# Shaping a minibinder against bacterial ribonuclease P protein

The starting design is a 63-residue minibinder that lays two helices against the protein component of bacterial ribonuclease P, the enzyme that trims precursor tRNAs.

Target sequence: MLASLNRLTSSTDFARTTKSGARASTRTLAGYVLPEPSLTETKIGFIVSKSVGGSVSRHRVTRQLRHLSREQFHLLPTKSLVVVRAIQNTQDYSNDTVQLFNKLAEKVKKNTEVK

Starting design: SRLEREYRIALRLARRTARELRRMAAAGEPPASEEVRELREELREQLDIAKLLMEMYREEMAQ

Here is the predicted structure of the unmutated complex.
Amino acid sequence: MLASLNRLTSSTDFARTTKSGARASTRTLAGYVLPEPSLTETKIGFIVSKSVGGSVSRHRVTRQLRHLSREQFHLLPTKSLVVVRAIQNTQDYSNDTVQLFNKLAEKVKKNTEVK
Amino acid sequence: SRLEREYRIALRLARRTARELRRMAAAGEPPASEEVRELREELREQLDIAKLLMEMYREEMAQ
């Protein structure tokens, strides 16, 4: 899987996802999922807040979250726009990432069932 | 420079939201009103997205 094919780069798609997507949060992360059938595959973007730290810390956090999130894509509808925001710094996001994606999967299922 | 174009779009969206906030303040809308708070949150998100896109653009140019 090519990283460039999975990266969310559209400013309007970022905005739609954070405004209209199913939402969930944990202590360190916030997340948004918007199903988008026109996609060829799921796209994900990572927003790392200044509260996490300087550019070195934010790059480390982005790399970790991208790696961890790849393990969780199967929980979400195929062909989705996904945004993950890191809101607090931590050395290990593993538990929060799993928790976040489970919550997002539940929320997007409820949104589909509740019109 | 697709990322640069996307950055400029994100900035345009943020500028539109900022103008709306200025109009509401000039019209006497209370800063604590729900509508003002929602627009401030939207502006913050738009600026965060713009910053992300600029960072991605700089990373691309460094290669």
């Amino acid at each position: 899987m090519l990283a460039s094919l999975n990266r969310l780069t559209s400013s309007t798609d970022f905005a739609r996802t954070t405004k209209s997507g199913a939402r969930a949060s944990t202590r360190t992360l916030a997340g948004y999922v918007l199903p988008e059938p026109s996609l060829t595959e799921t796209k994900i973007g990572f927003i790392v807040s200044k509260s996490v730290g300087g550019s070195v810390s934010r790059h480390r956090v982005t790399r970790q979250l991208r790696h961890l999130s790849r393990e969780q894509f199967h929980l979400l509808p195929t062909k989705s726009l996904v945004v993950v925001r890191a809101i607090q710094n931590t050395q290990d996001y593993s538990n929060d990432t799993v928790q976040l994606f489970n919550k997002l999967a539940e929320k997007v299922k409820k949104n589909t069932e509740v019109k | 420079s697709r990322l640069e174009r996307e950055y400029r779009i994100a900035l345009r969206l943020a500028r539109r939201t900022a103008r709306e906030l200025r109009r509401m303040a000039a019209a006497g809308e209370p800063p604590a009103s729900e509508e003002v708070r929602e627009l401030r949150e939207e502006l913050r998100e738009q600026l965060d997205i713009a910053k992300l896109l600029m960072e991605m653009y700089r990373e691309e140019m460094a290669q």

On the binder's first helix, Arg2 and Leu3 meet Thr9 in a target loop, while Glu6 hydrogen-bonds to Ser11 at the start of a target helix. On the second, Ile49 and Leu52 cover target Phe14, and Asp48 and Glu55 form salt bridges with target Arg85 and Arg58, respectively. All structures and binding verdicts here are predicted rather than measured.

Each mutant is built from and compared with the working design, the highest-ranked sequence so far.

## 1. Ile9His

Binder Ile9, on the first helix, only grazes target Ser11 and Thr12. Does a histidine suit these polar neighbors?

The mutant ranks lower and is set aside. It has no reliable placement on the target, and isoleucine's faint contacts do little to explain why.

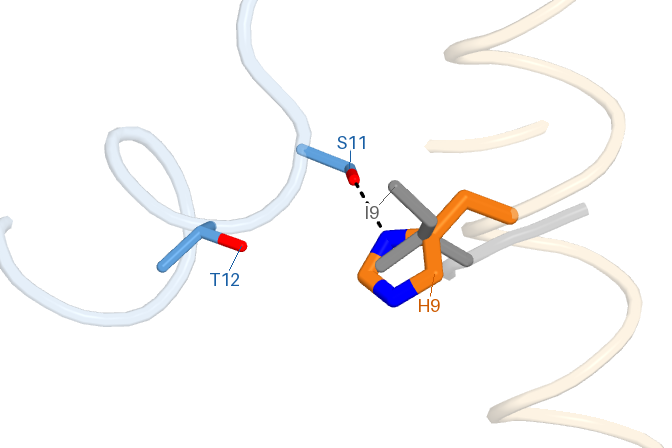
Ile9His beside target Ser11 and Thr12, with the old side chain gray, the new one orange and target residues blue. The close-ups each come from a single predicted structure, whose polar contacts are dashed; the discussion ignores those that don't recur across predictions.

## 2. Leu52Ala

Leu52, on the binder's second helix, rests against target Phe14. What happens when it shrinks to alanine?

This mutant is expected to be a stronger binder and becomes the working design. Ala52 merely brushes target Phe46 and Ile47, but binder Glu45 gains a salt bridge to target Arg85, and binder Ile49 and Lys51 settle against target Ala15 and Arg58, respectively. Removing bulk may let the helix seat more closely.

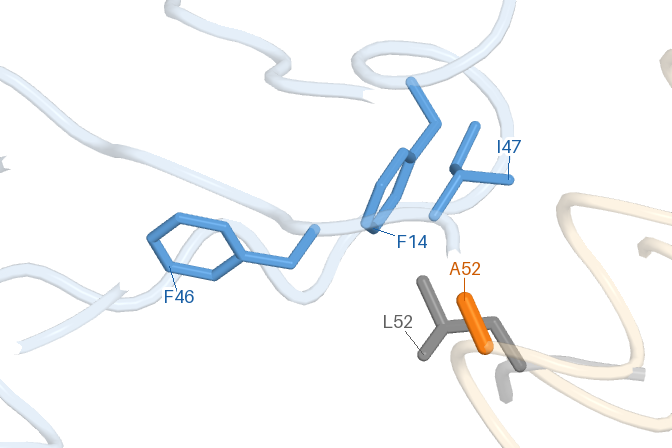
Leu52Ala with target Phe14, Phe46 and Ile47.

## 3. Glu45Asp + Ile49Trp + Lys51Leu

Along the second helix, Glu45 bonds with target Thr18 and Arg85, Ile49 touches target Ser11, Phe14 and Ala15, and Lys51 lies against the similarly charged target Arg58. How do a shorter acid, a large aromatic ring and a neutral side chain fare together?

The mutant ranks far higher, and all three swaps carry forward. Trp49 spans target Leu8, Thr9, Ser11, Phe14 and Ile47 and hydrogen-bonds to that serine. Asp45 keeps the Arg85 bridge and meets Phe14, while Leu51 removes a likely repulsion. Tryptophan's broad ring and polar NH seem well matched to this mixed surface, though no swap can be credited alone.

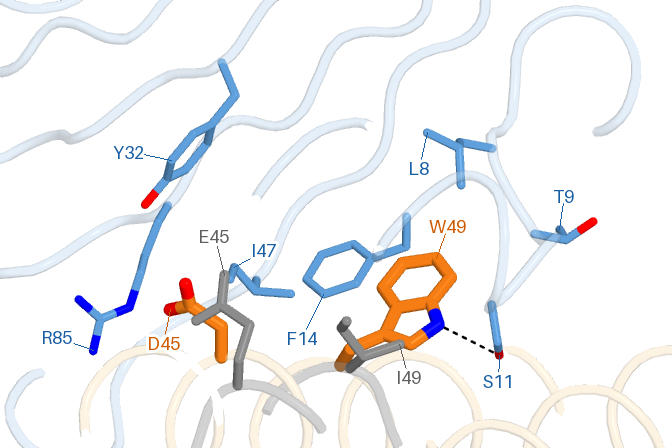
Ile49Trp and Glu45Asp among target Leu8, Thr9, Ser11, Phe14, Tyr32, Ile47 and Arg85.

## 4. Glu6Leu + Ala10Gln + Trp49Met

Binder Glu6 hydrogen-bonds to target Ser11, binder Ala10 skims the same serine, and Trp49 covers the patch around target Phe14. Can leucine, glutamine and methionine take their places?

A far weaker binder is expected, so the working design stays. No dependable bound arrangement emerges. Leucine lacks glutamate's hydrogen-bonding side chain and methionine lacks tryptophan's flat ring, but their effects cannot be separated from the added bulk of Gln10.

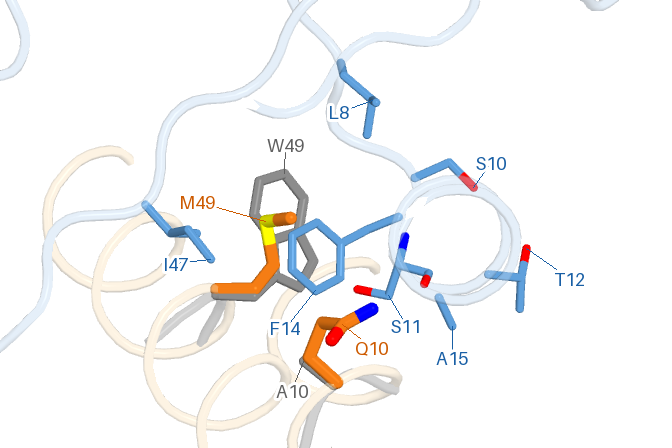
Trp49Met and Ala10Gln, overlaid on the earlier pose near target Leu8, Ser11, Phe14 and Ile47.

## 5. Glu42Phe

Glu42, on the second helix, lies along target Lys19 and forms a salt bridge with it. What does an aromatic ring do here?

The mutant ranks far lower and is dropped. The binder docks differently, with Phe42 against target Arg58, His59 and Thr62. Losing the charge pair while exposing a greasy ring may favor this other arrangement.

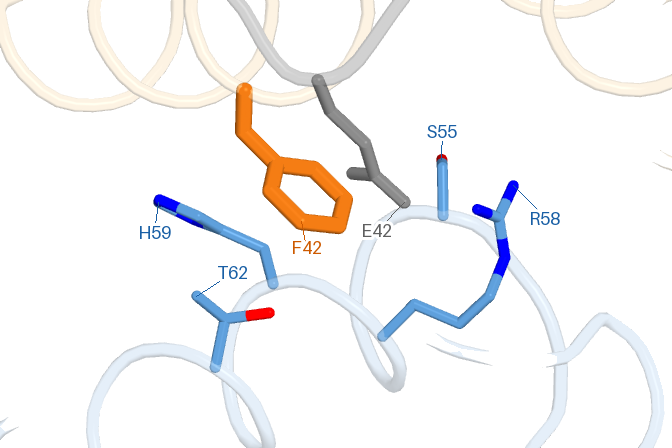
Glu42Phe near target Ser55, Arg58, His59 and Thr62, with the old binder laid onto the new pose.

## 6. Ala10Thr

Ala10, on the binder's first helix, makes only glancing contact with target Ser11. Is there a use for threonine's hydroxyl?

The swap is expected to give a weaker binder, so alanine stays. The binder adopts another pose, in which Thr10 has no consistent target partner. A branched side chain may crowd this spot or suit the helix less well.

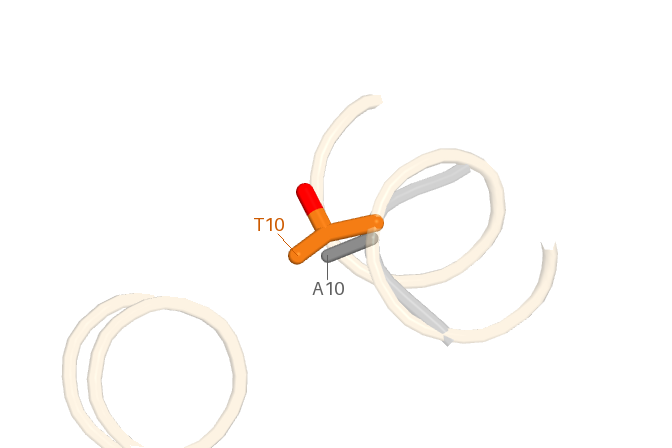
Ala10Thr, with the old binder laid onto the new pose and no target residue near enough to draw.

## 7. Glu6Asp

Binder Glu6 lies across target Thr9 and Ser10 and hydrogen-bonds to both the backbone and side chain of target Ser11. What if the same charge sits one carbon closer to the helix?

This mutant ranks far lower and is not kept. Asp6 retains the Ser10 contact and the hydrogen bonds involving backbone, but loses Thr9 and the bond between side chains. The links from binder Arg2 to target Thr9 and from binder Glu59 to target Arg7 also vanish. Reach appears to matter even when charge is preserved.

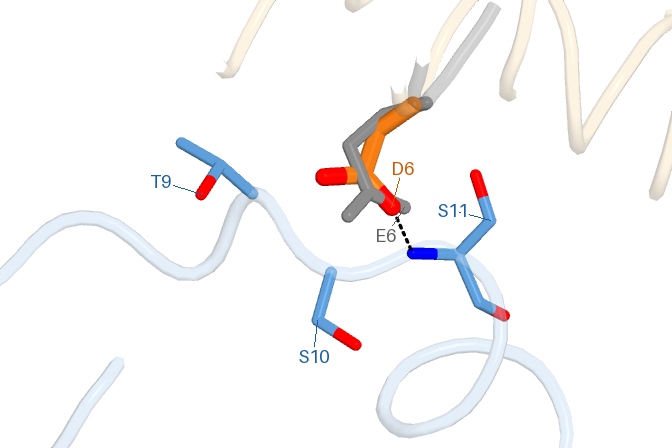
Glu6Asp beside target Thr9, Ser10 and Ser11.

## 8. Ile9Arg + Met56Ile + Glu59Asp

Binder Ile9 now rests on target Ser11. Late in the second helix, Met56 leans on target Arg7 while Glu59 pairs with its charge. What follows from lengthening the first side chain and shortening the other two?

The result is expected to be a much weaker binder and is discarded. Arg9 still meets Ser11, but Ile56 and Asp59 scarcely reach Arg7. A loosened hold on that arginine is a plausible cause, although the swaps are not tested separately.

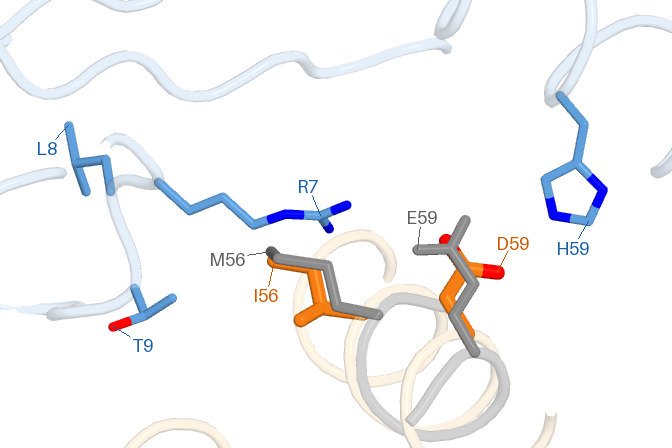
Met56Ile and Glu59Asp with target Arg7, Leu8, Thr9 and His59.

## 9. Glu6Lys

Binder Glu6 reaches over target Thr9 and Ser10 to bond with Ser11. Can lysine, also long and polar, do that job?

It ranks far lower, and glutamate remains. The binder finds no convincing position. Lysine's ammonium group cannot accept hydrogen bonds, and a positive charge is probably unwelcome at the start of a helix, where backbone NH groups are exposed.

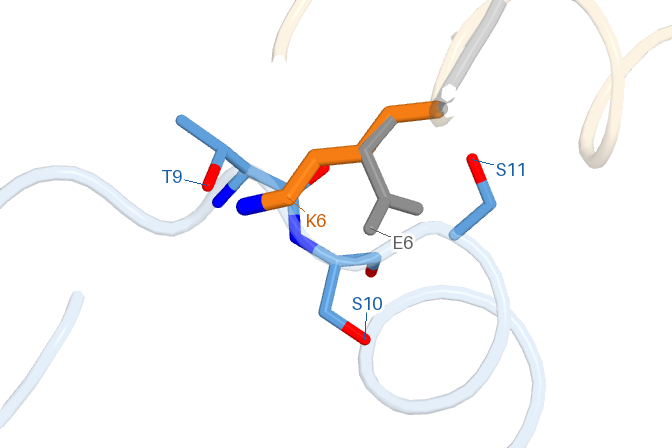
Glu6Lys, overlaid on the earlier pose beside target Thr9, Ser10 and Ser11.

## 10. Gln46Asn

Gln46, on the binder's second helix, lightly touches target Phe14. Does shortening this amide make a difference?

The mutant ranks higher and becomes the working design. Asn46 only brushes target Phe14 and Ala15, while binder Leu51 now rests against target Arg58. A subtle reseating of the helix is possible, but the local contacts offer no clear explanation.

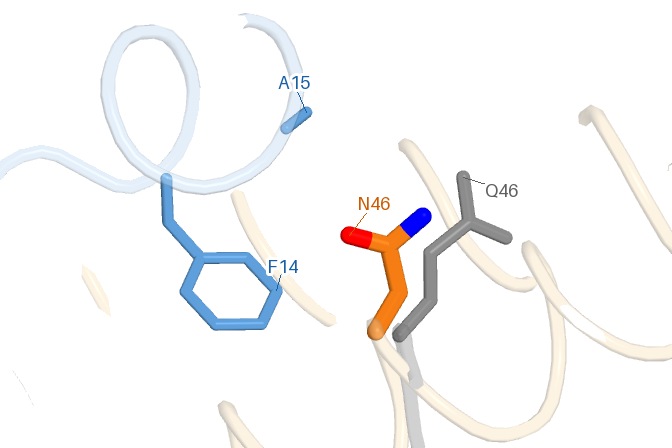
Gln46Asn next to target Phe14 and Ala15.

## 11. Arg16Met + Glu42Phe + Trp49Ile

Arg16, on the first helix, has no lasting target contact, whereas Glu42 pairs with target Lys19 and Trp49 stretches from target Leu8 to Ile47. How do three nonpolar replacements perform?

They are expected to make a far weaker binder, and none is retained. The docking is uncertain. Glu42Phe already does poorly alone, and giving up tryptophan's ring probably adds to the cost.

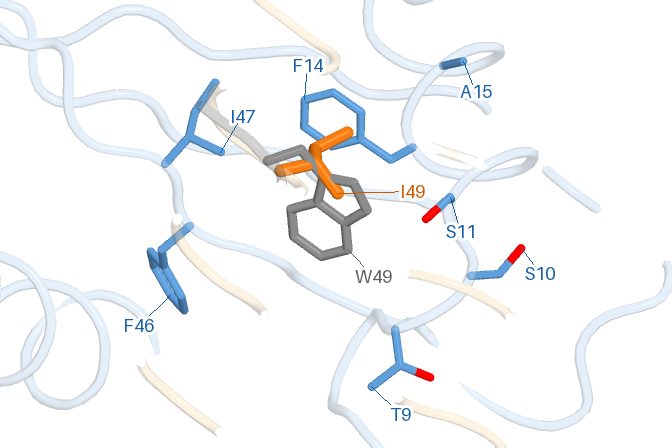
Trp49Ile, overlaid on the earlier pose near target Thr9, Ser11, Phe14 and Ile47.

## 12. Leu3Arg

Leu3, near the binder's N-terminus, sits against target Thr9. What does arginine bring to this edge of the interface?

The design ranks far lower, so leucine is kept. No trustworthy pose is found. Arginine may lose a compact nonpolar contact while bringing positive charge toward an already basic target.

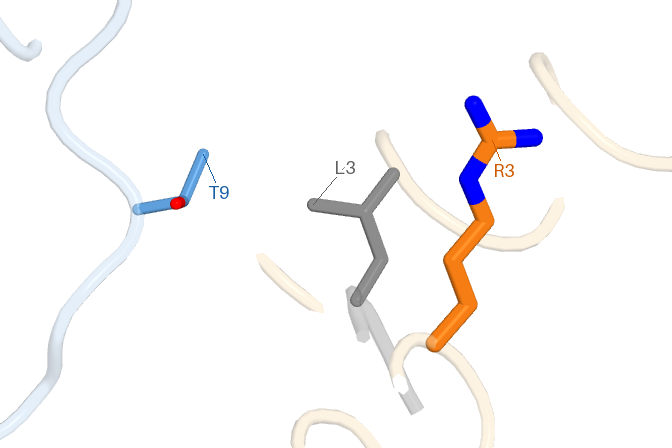
Leu3Arg beside target Thr9.

## 13. Asp48Ser

Binder Asp48, on the second helix, now lies against Ile47 in a target strand. Is a small, neutral serine a suitable substitute?

The prediction is for a much weaker binder, and aspartate stays. The mutant cannot be placed with confidence. The Ile47 contact hardly explains so large an effect; the acid may also contribute a general attraction to the basic surface.

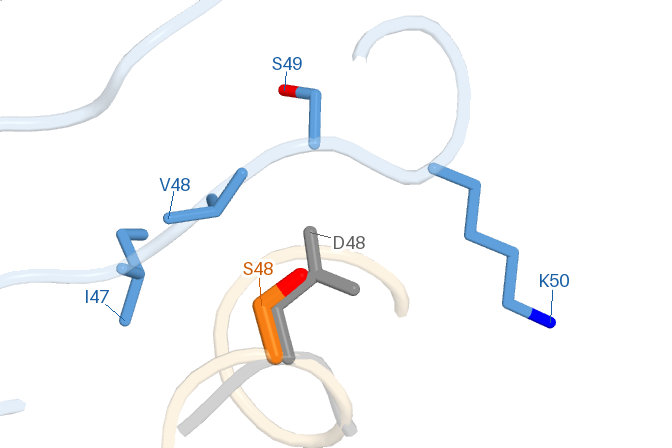
Asp48Ser, overlaid on the earlier pose along target Ile47, Val48, Ser49 and Lys50.

## 14. Glu6Asn + Glu42Asp + Glu59Tyr

Binder Glu6 bonds with target Ser11, Glu42 pairs with target Lys19, and Glu59 now pairs with target Arg66. What happens when these glutamates become an amide, a shorter acid and an aromatic residue?

The combination ranks far lower and is left behind. It yields no well-defined complex. Lost charge and reach could both matter, consistent with the other swaps at binder position 6, but the blame cannot be divided.

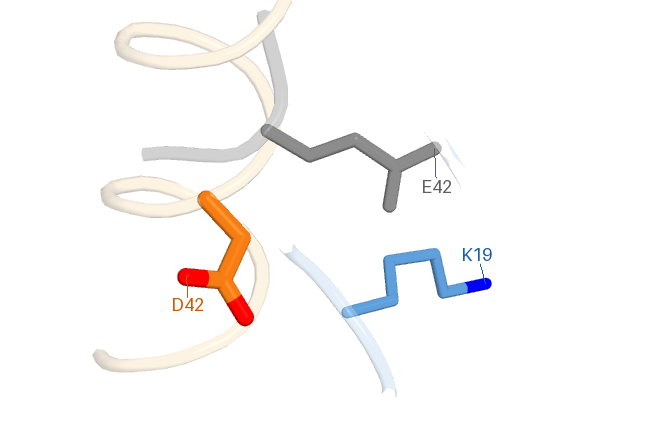
Glu42Asp, overlaid on the earlier pose beside target Lys19.

## 15. Leu39Arg + Asp48Glu + Trp49Ile

On the second helix, Leu39 has no regular target partner, Asp48 touches target Ile47, and Trp49 covers the target's Phe14 patch. How does the binder respond to an added arginine, a longer acid and a smaller hydrophobic group?

It ranks lower, leaving the working design unchanged. The pose shifts: Glu48 bridges to target Arg85, Ile49 moves to target Thr18, Tyr32 and Arg85, and Arg39 stays unengaged. Binder Leu53 takes up target Phe14 and Ile47, and binder Tyr57 bonds to the backbone of target Thr9, but Leu3 and Glu6 slip off that threonine. The new contacts apparently do not repay the losses.

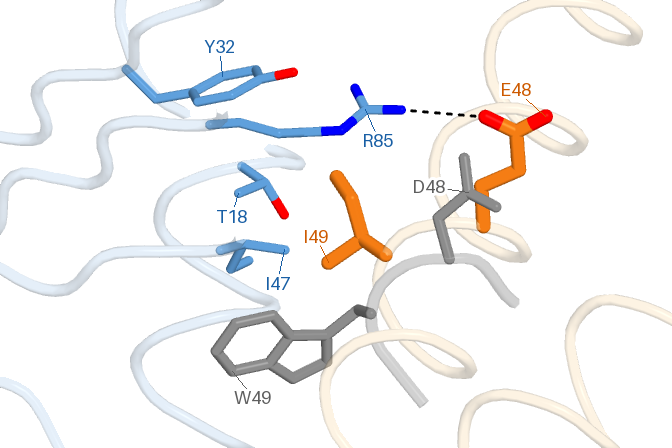
Trp49Ile and Asp48Glu near target Thr18, Tyr32, Ile47 and Arg85, with the old binder laid onto the new pose.

## 16. Glu55Trp

Glu55, on the second helix, forms a salt bridge with target Arg58. Tryptophan can stack against arginine, so which partner suits this one?

With tryptophan, the design is expected to be a far weaker binder, so glutamate stays. No clear binding mode appears, suggesting that the bulky ring cannot replace the charge pair here.

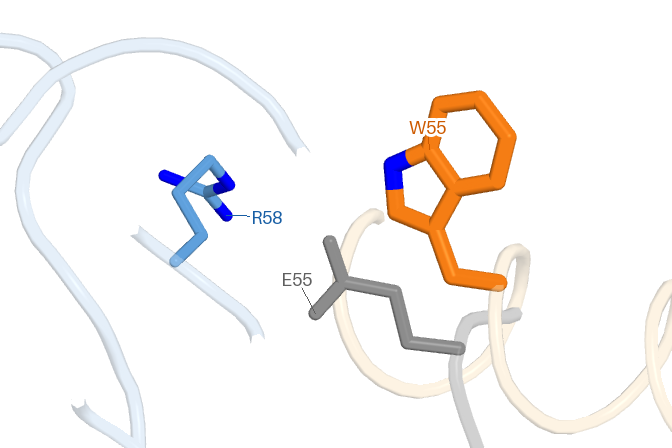
Glu55Trp, overlaid on the earlier pose beside target Arg58.

## 17. Leu3Asn

Binder Leu3 contacts target Thr9, which offers both a methyl and a hydroxyl group. How does asparagine, similar in size but polar, compare?

The mutant ranks far lower and is not adopted. Its position on the target is unresolved. Since neutral asparagine and charged arginine both fare badly, the shared cause is probably the loss of leucine's nonpolar packing.

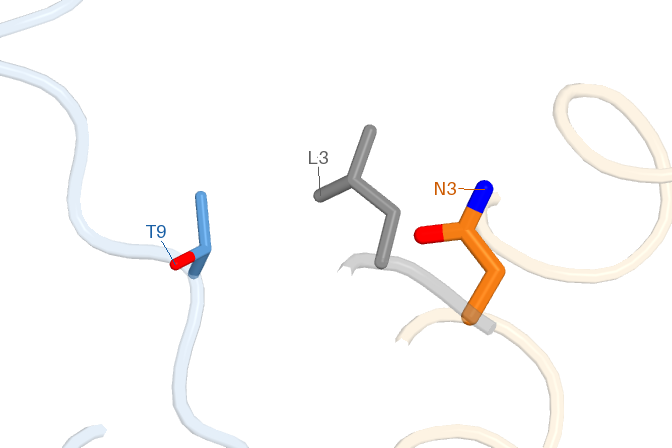
Leu3Asn beside target Thr9.

## What this target wants from a binder

The best design carries Glu45Asp + Gln46Asn + Ile49Trp + Lys51Leu + Leu52Ala. It ranks far higher than the start, and its interface is predicted with confidence.

Final sequence: SRLEREYRIALRLARRTARELRRMAAAGEPPASEEVRELREELRDNLDWALALMEMYREEMAQ

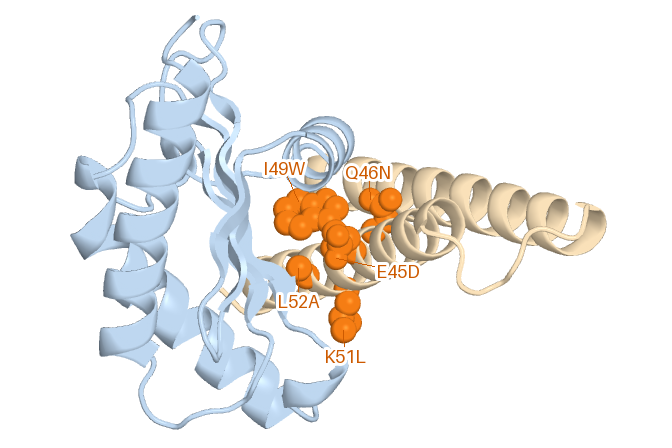
The final complex, with the target pale blue, the binder pale orange and side chains that differ from the start as orange spheres.

On the binder's first helix, the predictions favor nonpolar Leu3 against target Thr9 and full-length Glu6 bonding to target Ser11, with Ile9 and a small Ala10 alongside. On the second, they favor broad, aromatic Trp49 across target Leu8, Thr9, Ser11, Phe14 and Ile47, although its evidence comes entirely from combined swaps. Nearby, the smaller Ala52 and Asn46 each improve the ranking while hardly touching the target.

Around that center, the favored design answers the target's positive charges with acids: Glu42 for Lys19, Asp45 for Arg85, Glu55 for Arg58 and Glu59 for Arg66. It also places Asp48 against target Ile47, neutral Leu51 against target Arg58 and Met56 against target Arg7.

The predictions argue against polar replacements for Leu3, shortening Glu6 or reversing its charge, trading Asp48 for serine, and putting aromatic rings in place of the salt-bridging Glu42 or Glu55.